Researcher: The target is a sporulation protein from Ruminococcus sp., possibly a single domain of it.
Target sequence: MIAVNQKPIFADRIELSGNTDIYFDRCRRLLECTDMLMLLEAGGHRIAVWGHSLSASDYSSSGLHISGEIRAIEFDGGL
Starting nanobody, with residues numbered sequentially along the chain: DVQLVESGGGLVQPGGSLRLSCAASESLVRRYSLAWYRQGPGEQRELVAVILPDDITNYADSVKGRFTISRDNAKNMVYLLMSNLRPEDTAVYYCNRGNIPPWGQGTQVTVSS

The predicted pose of the binder on its target:
Amino acid sequence: MIAVNQKPIFADRIELSGNTDIYFDRCRRLLECTDMLMLLEAGGHRIAVWGHSLSASDYSSSGLHISGEIRAIEFDGGL
Amino acid sequence: DVQLVESGGGLVQPGGSLRLSCAASESLVRRYSLAWYRQGPGEQRELVAVILPDDITNYADSVKGRFTISRDNAKNMVYLLMSNLRPEDTAVYYCNRGNIPPWGQGTQVTVSS
């Protein structure tokens, strides 16, 4: 059940194209960048992209593109 | 608080084997991804092996075929079986939920001829 009393300040968009490309409209920090794990902060979340042959491009405060074989996406480290 | 405690390190000759253990203080091993990192002298900490909640695993190229990550959910344990060890594997090894502080003390592995 979702209570929607105010418009949330959420401009982030995450676009997944198959299991090979994920695009973040906004990325605050890239905390770890390896071929197995991309760890970033976006939209008030800590987001882990787990996979194989991962690479990052177009990293800036206005976005991030991760490509490779994406196996899992986890929010907030399992809080 | 969740605590991860590493053990099982030691001194081993090249080509030898060791099994590292990671004990979790809570039943988080089943629900979340867990990883082994290592940090050699003067180096940055690097990710070497991961295990996802569905038991999918992945490894850094430098250890692929030689290291095996596994877990025992009943014991809240994650293991790293290291085989055919090389001097380059010398490092302090850490268990973590994906670069989430706090880090444990780690366990030293030294591979020396």
No laboratory measurement stands behind what follows: the structures and the binding effects alike are computed predictions.

Researcher: The first step is p.Asn58Gln, in CDR2. It keeps the amide and lengthens the side chain by one carbon. What happens?

Modeller: It scores level with the parent sequence, which stays as it is. Asn58 rests against the target's Met36, and its side chain hydrogen-bonds to the backbone of Gly51. Gln58 keeps the Met36 contact and swaps that hydrogen bond for contact with His52. Probably the retained polar amide makes the two nearly interchangeable.

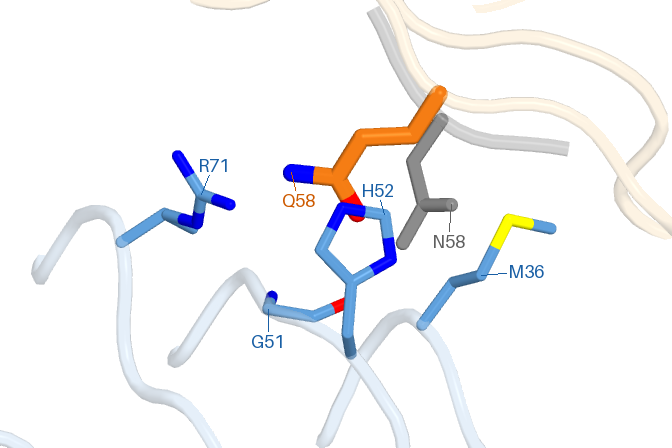
Close-up of p.Asn58Gln with the target's Met36, Gly51, His52 and Arg71; the old side chain is gray, the new one orange and the target's residues blue. Each close-up shows one of several predicted models, with close polar atoms joined by dashes; the discussion ignores those that don't recur across predictions.

Researcher: Next is a double substitution, p.Ser33Phe/p.Leu52Ile. One puts a large aromatic ring in CDR1; the other reshapes an aliphatic side chain in CDR2.

Modeller: The pair ranks worse, so neither is carried forward. In the parent sequence, Ser33 touches the target's Trp50 and hydrogen-bonds to Glu74, while Leu52 lies against Trp50 and Arg71. The model of the variant is too uncertain to read new contacts from. Phenylalanine's bulk may be the problem, but this step can't separate the two changes.

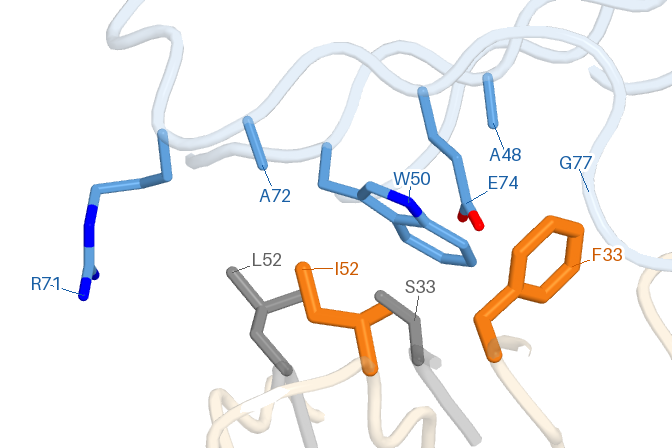
Close-up of p.Ser33Phe/p.Leu52Ile with the target's Ala48, Trp50, Arg71, Ala72, Glu74 and Gly77.

Researcher: Then p.Leu52Ala alone, which trims that CDR2 side chain to a methyl group.

Modeller: This is expected to be a weaker binder, and Leu52 stays. It is the residue that covers part of the target's Trp50 and Arg71. The variant has no pose reliable enough to show what replaces those contacts, but alanine has much less greasy surface to offer a tryptophan, which is the likely cost.

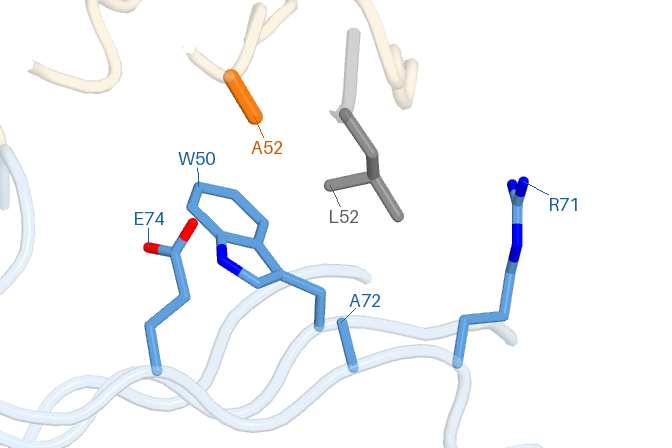
Close-up of p.Leu52Ala with the target's Trp50, Arg71, Ala72 and Glu74.

Researcher: The following step moves to CDR3 with p.Gly98Met, giving a residue with no side chain a long, flexible, nonpolar one.

Modeller: Computed binding goes down, and Gly98 is kept. It only grazes the target's Leu37, Leu39 and Trp50. Methionine would suit such greasy neighbors by polarity, so size is the likelier objection. That remains a guess, since the predicted pose is too unsure to interpret.

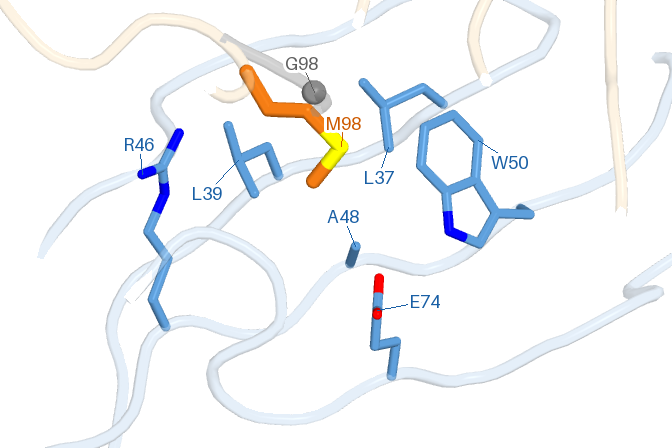
Close-up of p.Gly98Met with the target's Leu37, Leu39, Arg46, Ala48, Trp50 and Glu74.

Researcher: Now p.Asn58Arg/p.Ile100Val: a long, positively charged side chain in CDR2, and a slightly smaller aliphatic one in CDR3.

Modeller: The double substitution is predicted to destabilize the complex, so the parent sequence is unchanged. Asn58 has its contacts with the target's Met36 and Gly51, and Ile100 rests on Gly77. What becomes of them is unclear, because the variant's pose isn't dependable. Arginine is the more drastic change of the two, yet the blame can't be assigned from this pair.

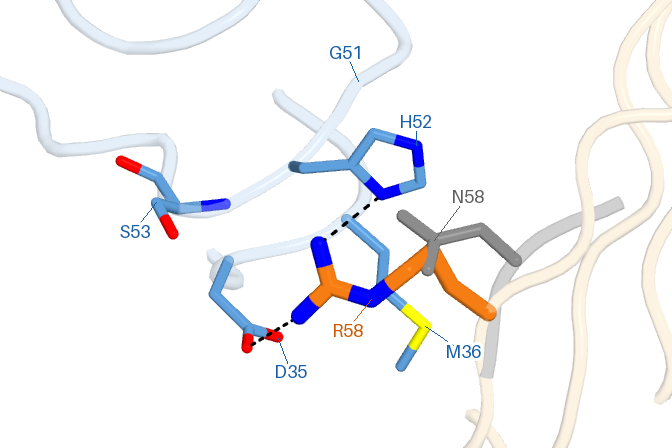
Close-up of p.Asn58Arg with the target's Asp35, Met36, Gly51, His52 and Ser53.

Researcher: The next step is p.Ser33Ala/p.Gly98Ala. CDR1 loses a hydroxyl, and CDR3 gains a single methyl.

Modeller: It ranks far better, and both alanines enter the parent sequence. Ala33 still touches the target's Trp50, and its backbone now hydrogen-bonds to Glu74, where the serine side chain did so before. Ala98 sits against Leu37 and Trp50 instead of grazing them. Elsewhere, the binder's Tyr32 reaches Gly77 and Leu47 reaches Trp50. Small nonpolar side chains seem to suit this greasy patch, though the gain belongs to the pair, not to either alanine alone.

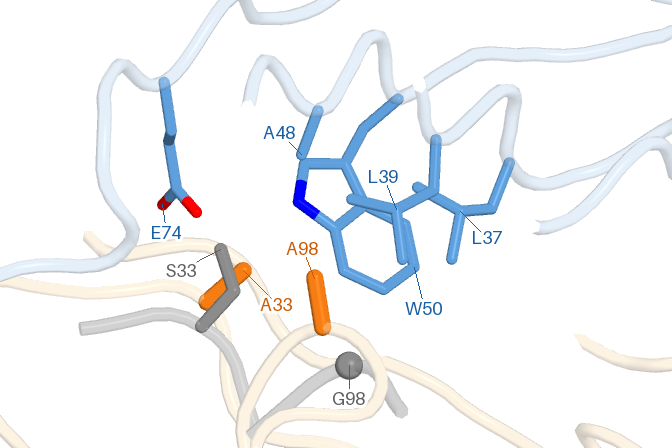
Close-up of p.Ser33Ala/p.Gly98Ala with the target's Leu37, Leu39, Ala48, Trp50 and Glu74.

Researcher: With Ala33 and Ala98 in place, p.Tyr59Asp swaps an aromatic residue at the end of CDR2 for a negatively charged one.

Modeller: There is no real change in the ranking, and Tyr59 remains. Before and after, residue 59 makes only slight contact with the target's Met36. A side chain so little involved probably has little to lose, even when its charge changes.

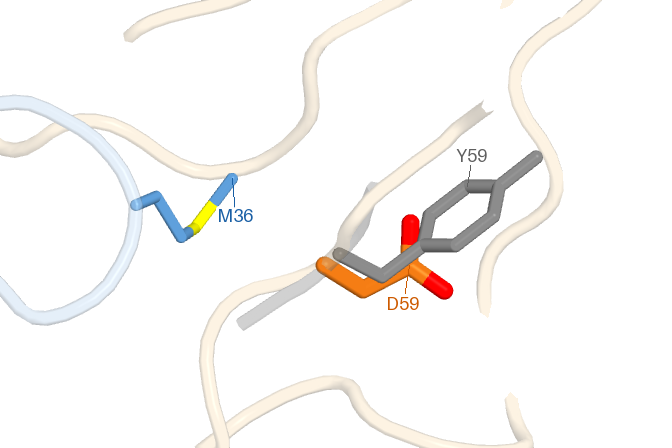
Close-up of p.Tyr59Asp with the target's Met36.

Researcher: Back in CDR3, p.Ile100Lys replaces a greasy side chain with a long, positively charged one.

Modeller: The variant scores above the parent sequence and takes its place. Ile100 leans on the target's Arg46, Gly77 and Leu79; Lys100 forms a salt bridge with Asp76 instead. The neighboring Arg97 also pairs with Asp76, giving up its hydrogen bond to the backbone of Gly77. Tyr32 loses its contacts with Gly77 and Gly78. The likely reason for the net gain is opposite charges meeting at Asp76.

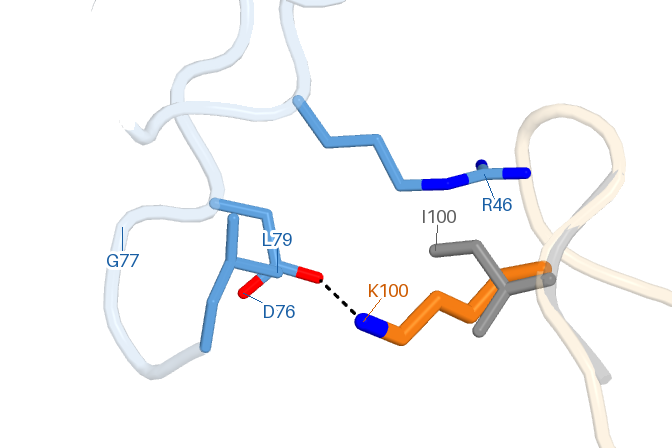
Close-up of p.Ile100Lys with the target's Arg46, Asp76, Gly77 and Leu79.

Researcher: One residue earlier, p.Asn99Asp keeps the size almost the same but adds a negative charge.

Modeller: This one is expected to be a much weaker binder, so Asn99 stays. The asparagine hydrogen-bonds to the target's Glu32; the aspartate sets a like charge beside it. Contact with Leu39 and the backbone hydrogen bond to Arg46 both persist, which points to repulsion at Glu32 as the probable cause.

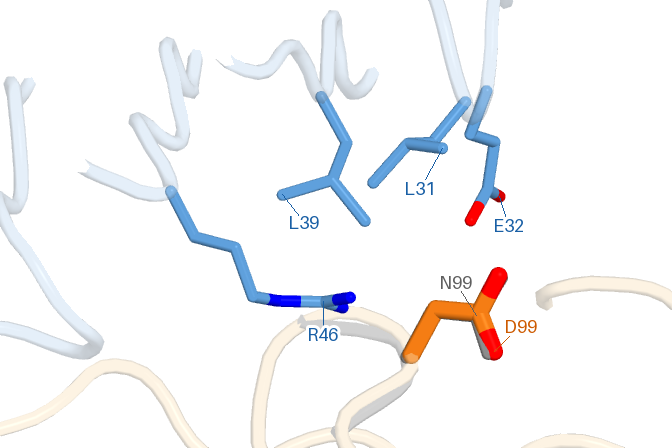
Close-up of p.Asn99Asp with the target's Leu31, Glu32, Leu39 and Arg46.

Researcher: Position 59 again, with p.Tyr59His: a smaller, more polar aromatic ring.

Modeller: Computed binding holds steady, and the tyrosine is retained. Like the tyrosine, the histidine merely brushes the target's Met36. As with the aspartate, the position probably contributes too little for the swap to matter.

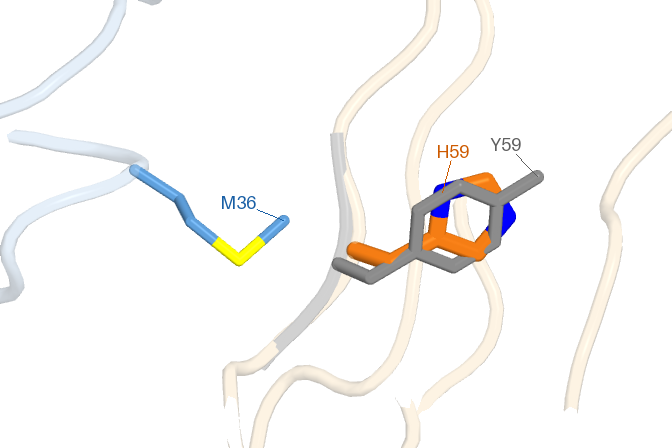
Close-up of p.Tyr59His with the target's Met36.

Researcher: The next step, p.Lys100Gln, retains a polar side chain at position 100 but removes its charge.

Modeller: It ranks worse than the parent sequence, which keeps Lys100. Gln100 hydrogen-bonds to the target's Arg46, but the salt bridge to Asp76 is gone, and Arg97 loses its own bridge to the same residue. A neutral amide can't replace a positive charge facing Asp76, and that is the likely shortfall.

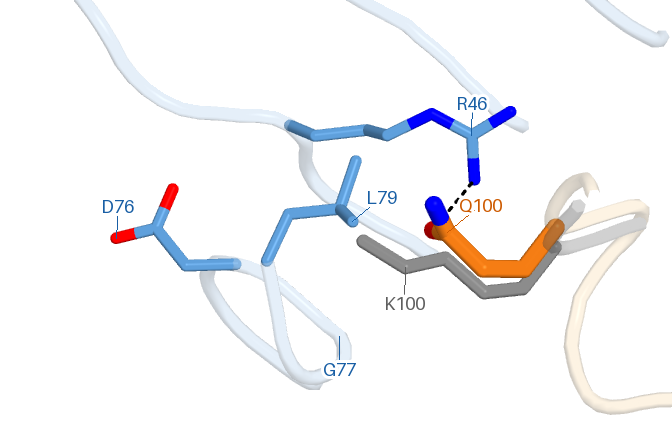
Close-up of p.Lys100Gln with the target's Arg46, Asp76, Gly77 and Leu79.

Researcher: Then p.Tyr59Gln/p.Lys100Ile. The first gives CDR2 a neutral polar side chain; the second restores the original isoleucine in CDR3.

Modeller: The pair scores below the parent sequence, and neither change is kept. Gln59 brushes the target's Met36 just as Tyr59 does. Ile100 drops the salt bridge to Asp76 and only skims Arg46, Gly77 and Leu79, while Ala98 loses its backbone hydrogen bond to Arg46. The missing charge at 100 is the likelier cause, though Gln59 isn't tested alone.

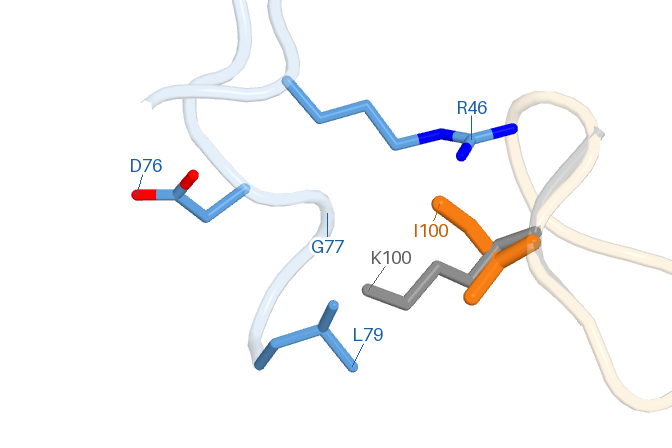
Close-up of p.Lys100Ile with the target's Arg46, Asp76, Gly77 and Leu79.

Researcher: In CDR1, p.Tyr32Asn exchanges a large aromatic ring for a small polar side chain.

Modeller: That is predicted to destabilize the complex, so Tyr32 stays. The direct contacts don't explain it: Tyr32 only skims the target's Glu74, and Asn32 lightly touches Glu74, Gly77, Gly78 and Leu79. The larger difference is next door, where Arg97 and Lys100 both lose their salt bridges to Asp76. Perhaps the tyrosine's bulk helps keep that region in order.

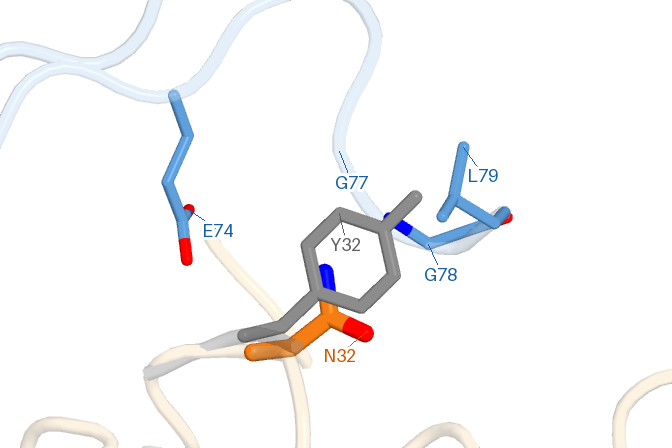
Close-up of p.Tyr32Asn with the target's Glu74, Gly77, Gly78 and Leu79.

Researcher: Another double substitution follows, p.Ala33Thr/p.Asn58Met. CDR1 gains a hydroxyl and some bulk; CDR2 trades an amide for a greasy chain.

Modeller: Together they are expected to make a weaker binder, and neither is adopted. Thr33 stays against the target's Trp50 and hydrogen-bonds to Glu74. Met58 touches Trp50, Gly51 and His52, but gives up Asn58's hydrogen bonds to His52 and the Gly51 backbone. Farther off, Tyr37 loses its hydrogen bond to Glu32, and Asn99 its contact with Leu39. Methionine's lack of polarity may matter most, but the pair leaves that open.

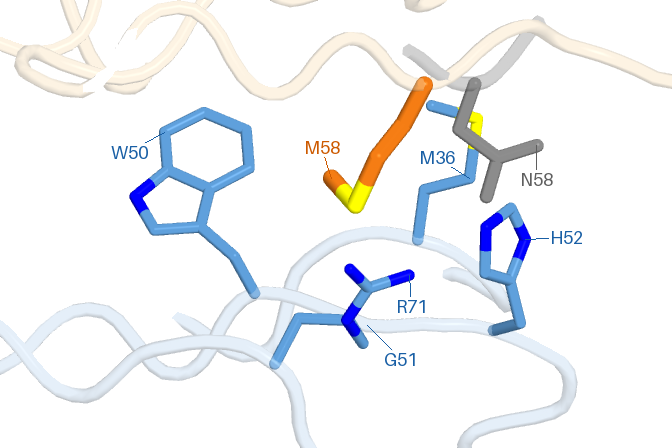
Close-up of p.Asn58Met with the target's Met36, Trp50, Gly51, His52 and Arg71.

Researcher: Next comes p.Thr57Gln/p.Tyr59Phe, both in CDR2: a longer polar side chain, and a tyrosine without its hydroxyl.

Modeller: The ranking is essentially unmoved, and the parent sequence stands. Residue 57 has only a light touch on the target's His52, and residue 59 on Met36, with either version of each. Both probably sit too far toward the edge of the contact to count for much.

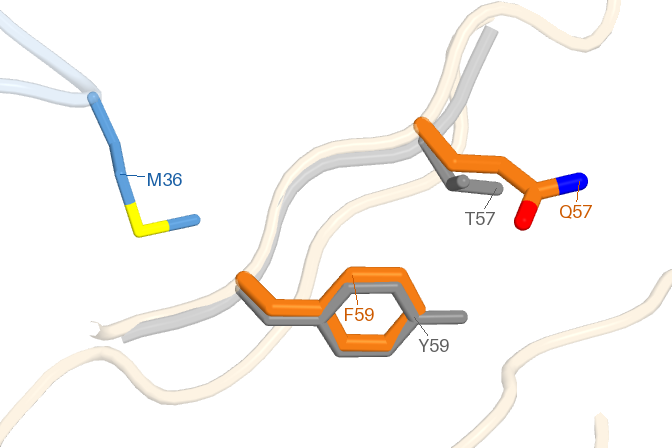
Close-up of p.Thr57Gln/p.Tyr59Phe with the target's Met36.

Researcher: And p.Tyr59Leu, which removes the aromatic ring but leaves a greasy side chain?

Modeller: It comes out even with the parent sequence, so Tyr59 remains. Leu59 has the same faint contact with the target's Met36. Aromaticity seems to be no requirement here.

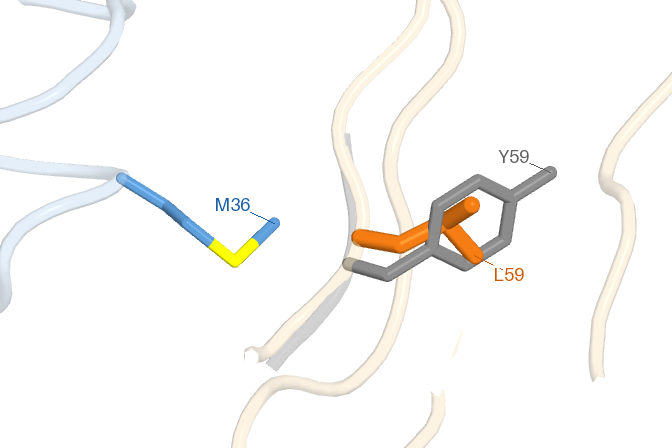
Close-up of p.Tyr59Leu with the target's Met36.

Researcher: Returning to CDR3, p.Asn99Gln keeps the amide and adds one carbon.

Modeller: Computed binding goes down, and Asn99 is kept. Yet Gln99 still hydrogen-bonds to the target's Glu32, touches Leu39 and keeps the backbone hydrogen bond to Arg46. It even adds contact with Glu32, and Lys100 gains contact with Asp76. The one listed loss is Tyr37's hydrogen bond to Glu32. The contacts explain the drop only in part; the extra length may crowd that spot.

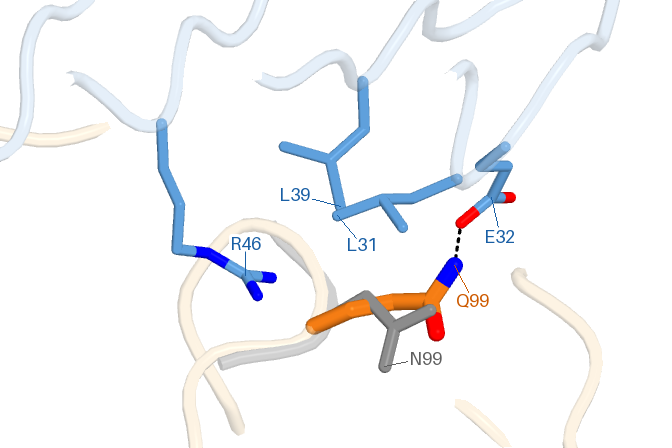
Close-up of p.Asn99Gln with the target's Leu31, Glu32, Leu39 and Arg46.

Researcher: In CDR2, p.Ile56Glu turns a greasy side chain into a negatively charged one.

Modeller: The substitution is predicted to stabilize the complex, and it joins the parent sequence. Ile56 simply rests against the target's Arg71. Glu56 keeps that contact, adds a salt bridge to Arg71 and hydrogen-bonds to His52; Tyr37 also gains contact with Glu32. A negative charge facing an arginine is the likely benefit.

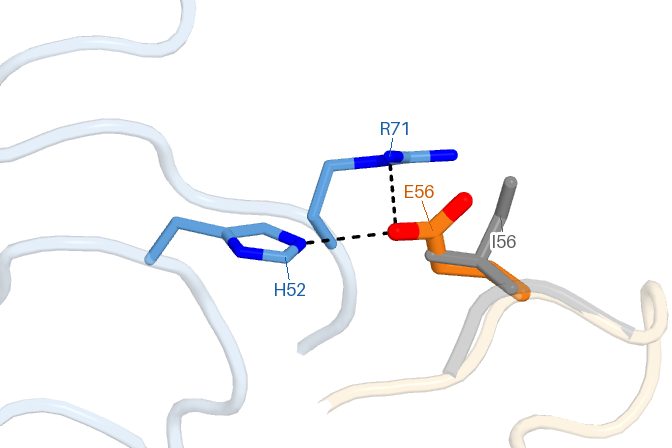
Close-up of p.Ile56Glu with the target's His52 and Arg71.

Researcher: Which sequence ranks best overall?

Modeller: The one from this last step, carrying p.Ser33Ala/p.Ile56Glu/p.Gly98Ala/p.Ile100Lys. It ranks far better than the starting nanobody, with a confidently predicted interface, though whether it really binds is unknown.
Final sequence: DVQLVESGGGLVQPGGSLRLSCAASESLVRRYALAWYRQGPGEQRELVAVILPDDETNYADSVKGRFTISRDNAKNMVYLLMSNLRPEDTAVYYCNRANKPPWGQGTQVTVSS

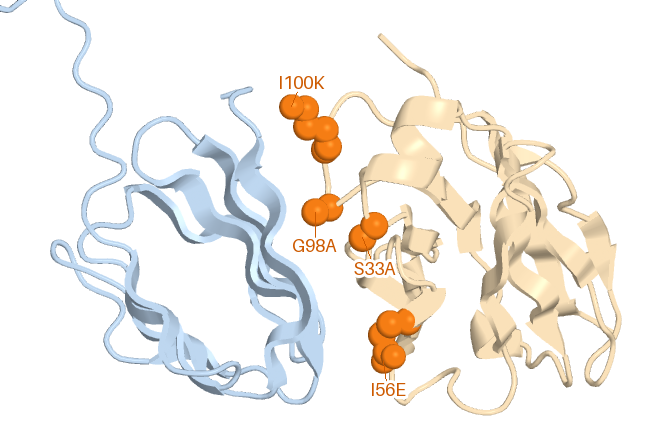
The whole final complex, with the target pale blue, the binder pale orange and the side chains that differ from the start shown as orange spheres.

Researcher: So what does this target want from a binder?

Modeller: The predictions favor a greasy center flanked by matched charges. Around the target's Trp50, they favor leucine at 52, since alanine alone ranks worse, and small residues at 33 and 98. Methionine at 98 fails by itself, but the two alanines arrive together, and phenylalanine and threonine at 33 each come with a partner, so the case at 33 is less certain. Leu47 and Val50 also line this patch, though no step tests them.

At the edges, charge should be opposite. Position 100 favors lysine facing Asp76: glutamine ranks worse, as does isoleucine when paired with a change at 59. Arg97 shares that aspartate but is itself untested. Position 56 favors glutamate facing Arg71.

Position 99 favors asparagine beside Glu32; aspartate is the change to avoid most, and glutamine is also worse. Position 58 accepts asparagine or glutamine, at least in the starting sequence, while arginine and methionine rank worse only in company. Tyr32 is better kept than changed to asparagine. Position 59 is permissive, so it offers room for changes made for other reasons, but little prospect of better predicted binding.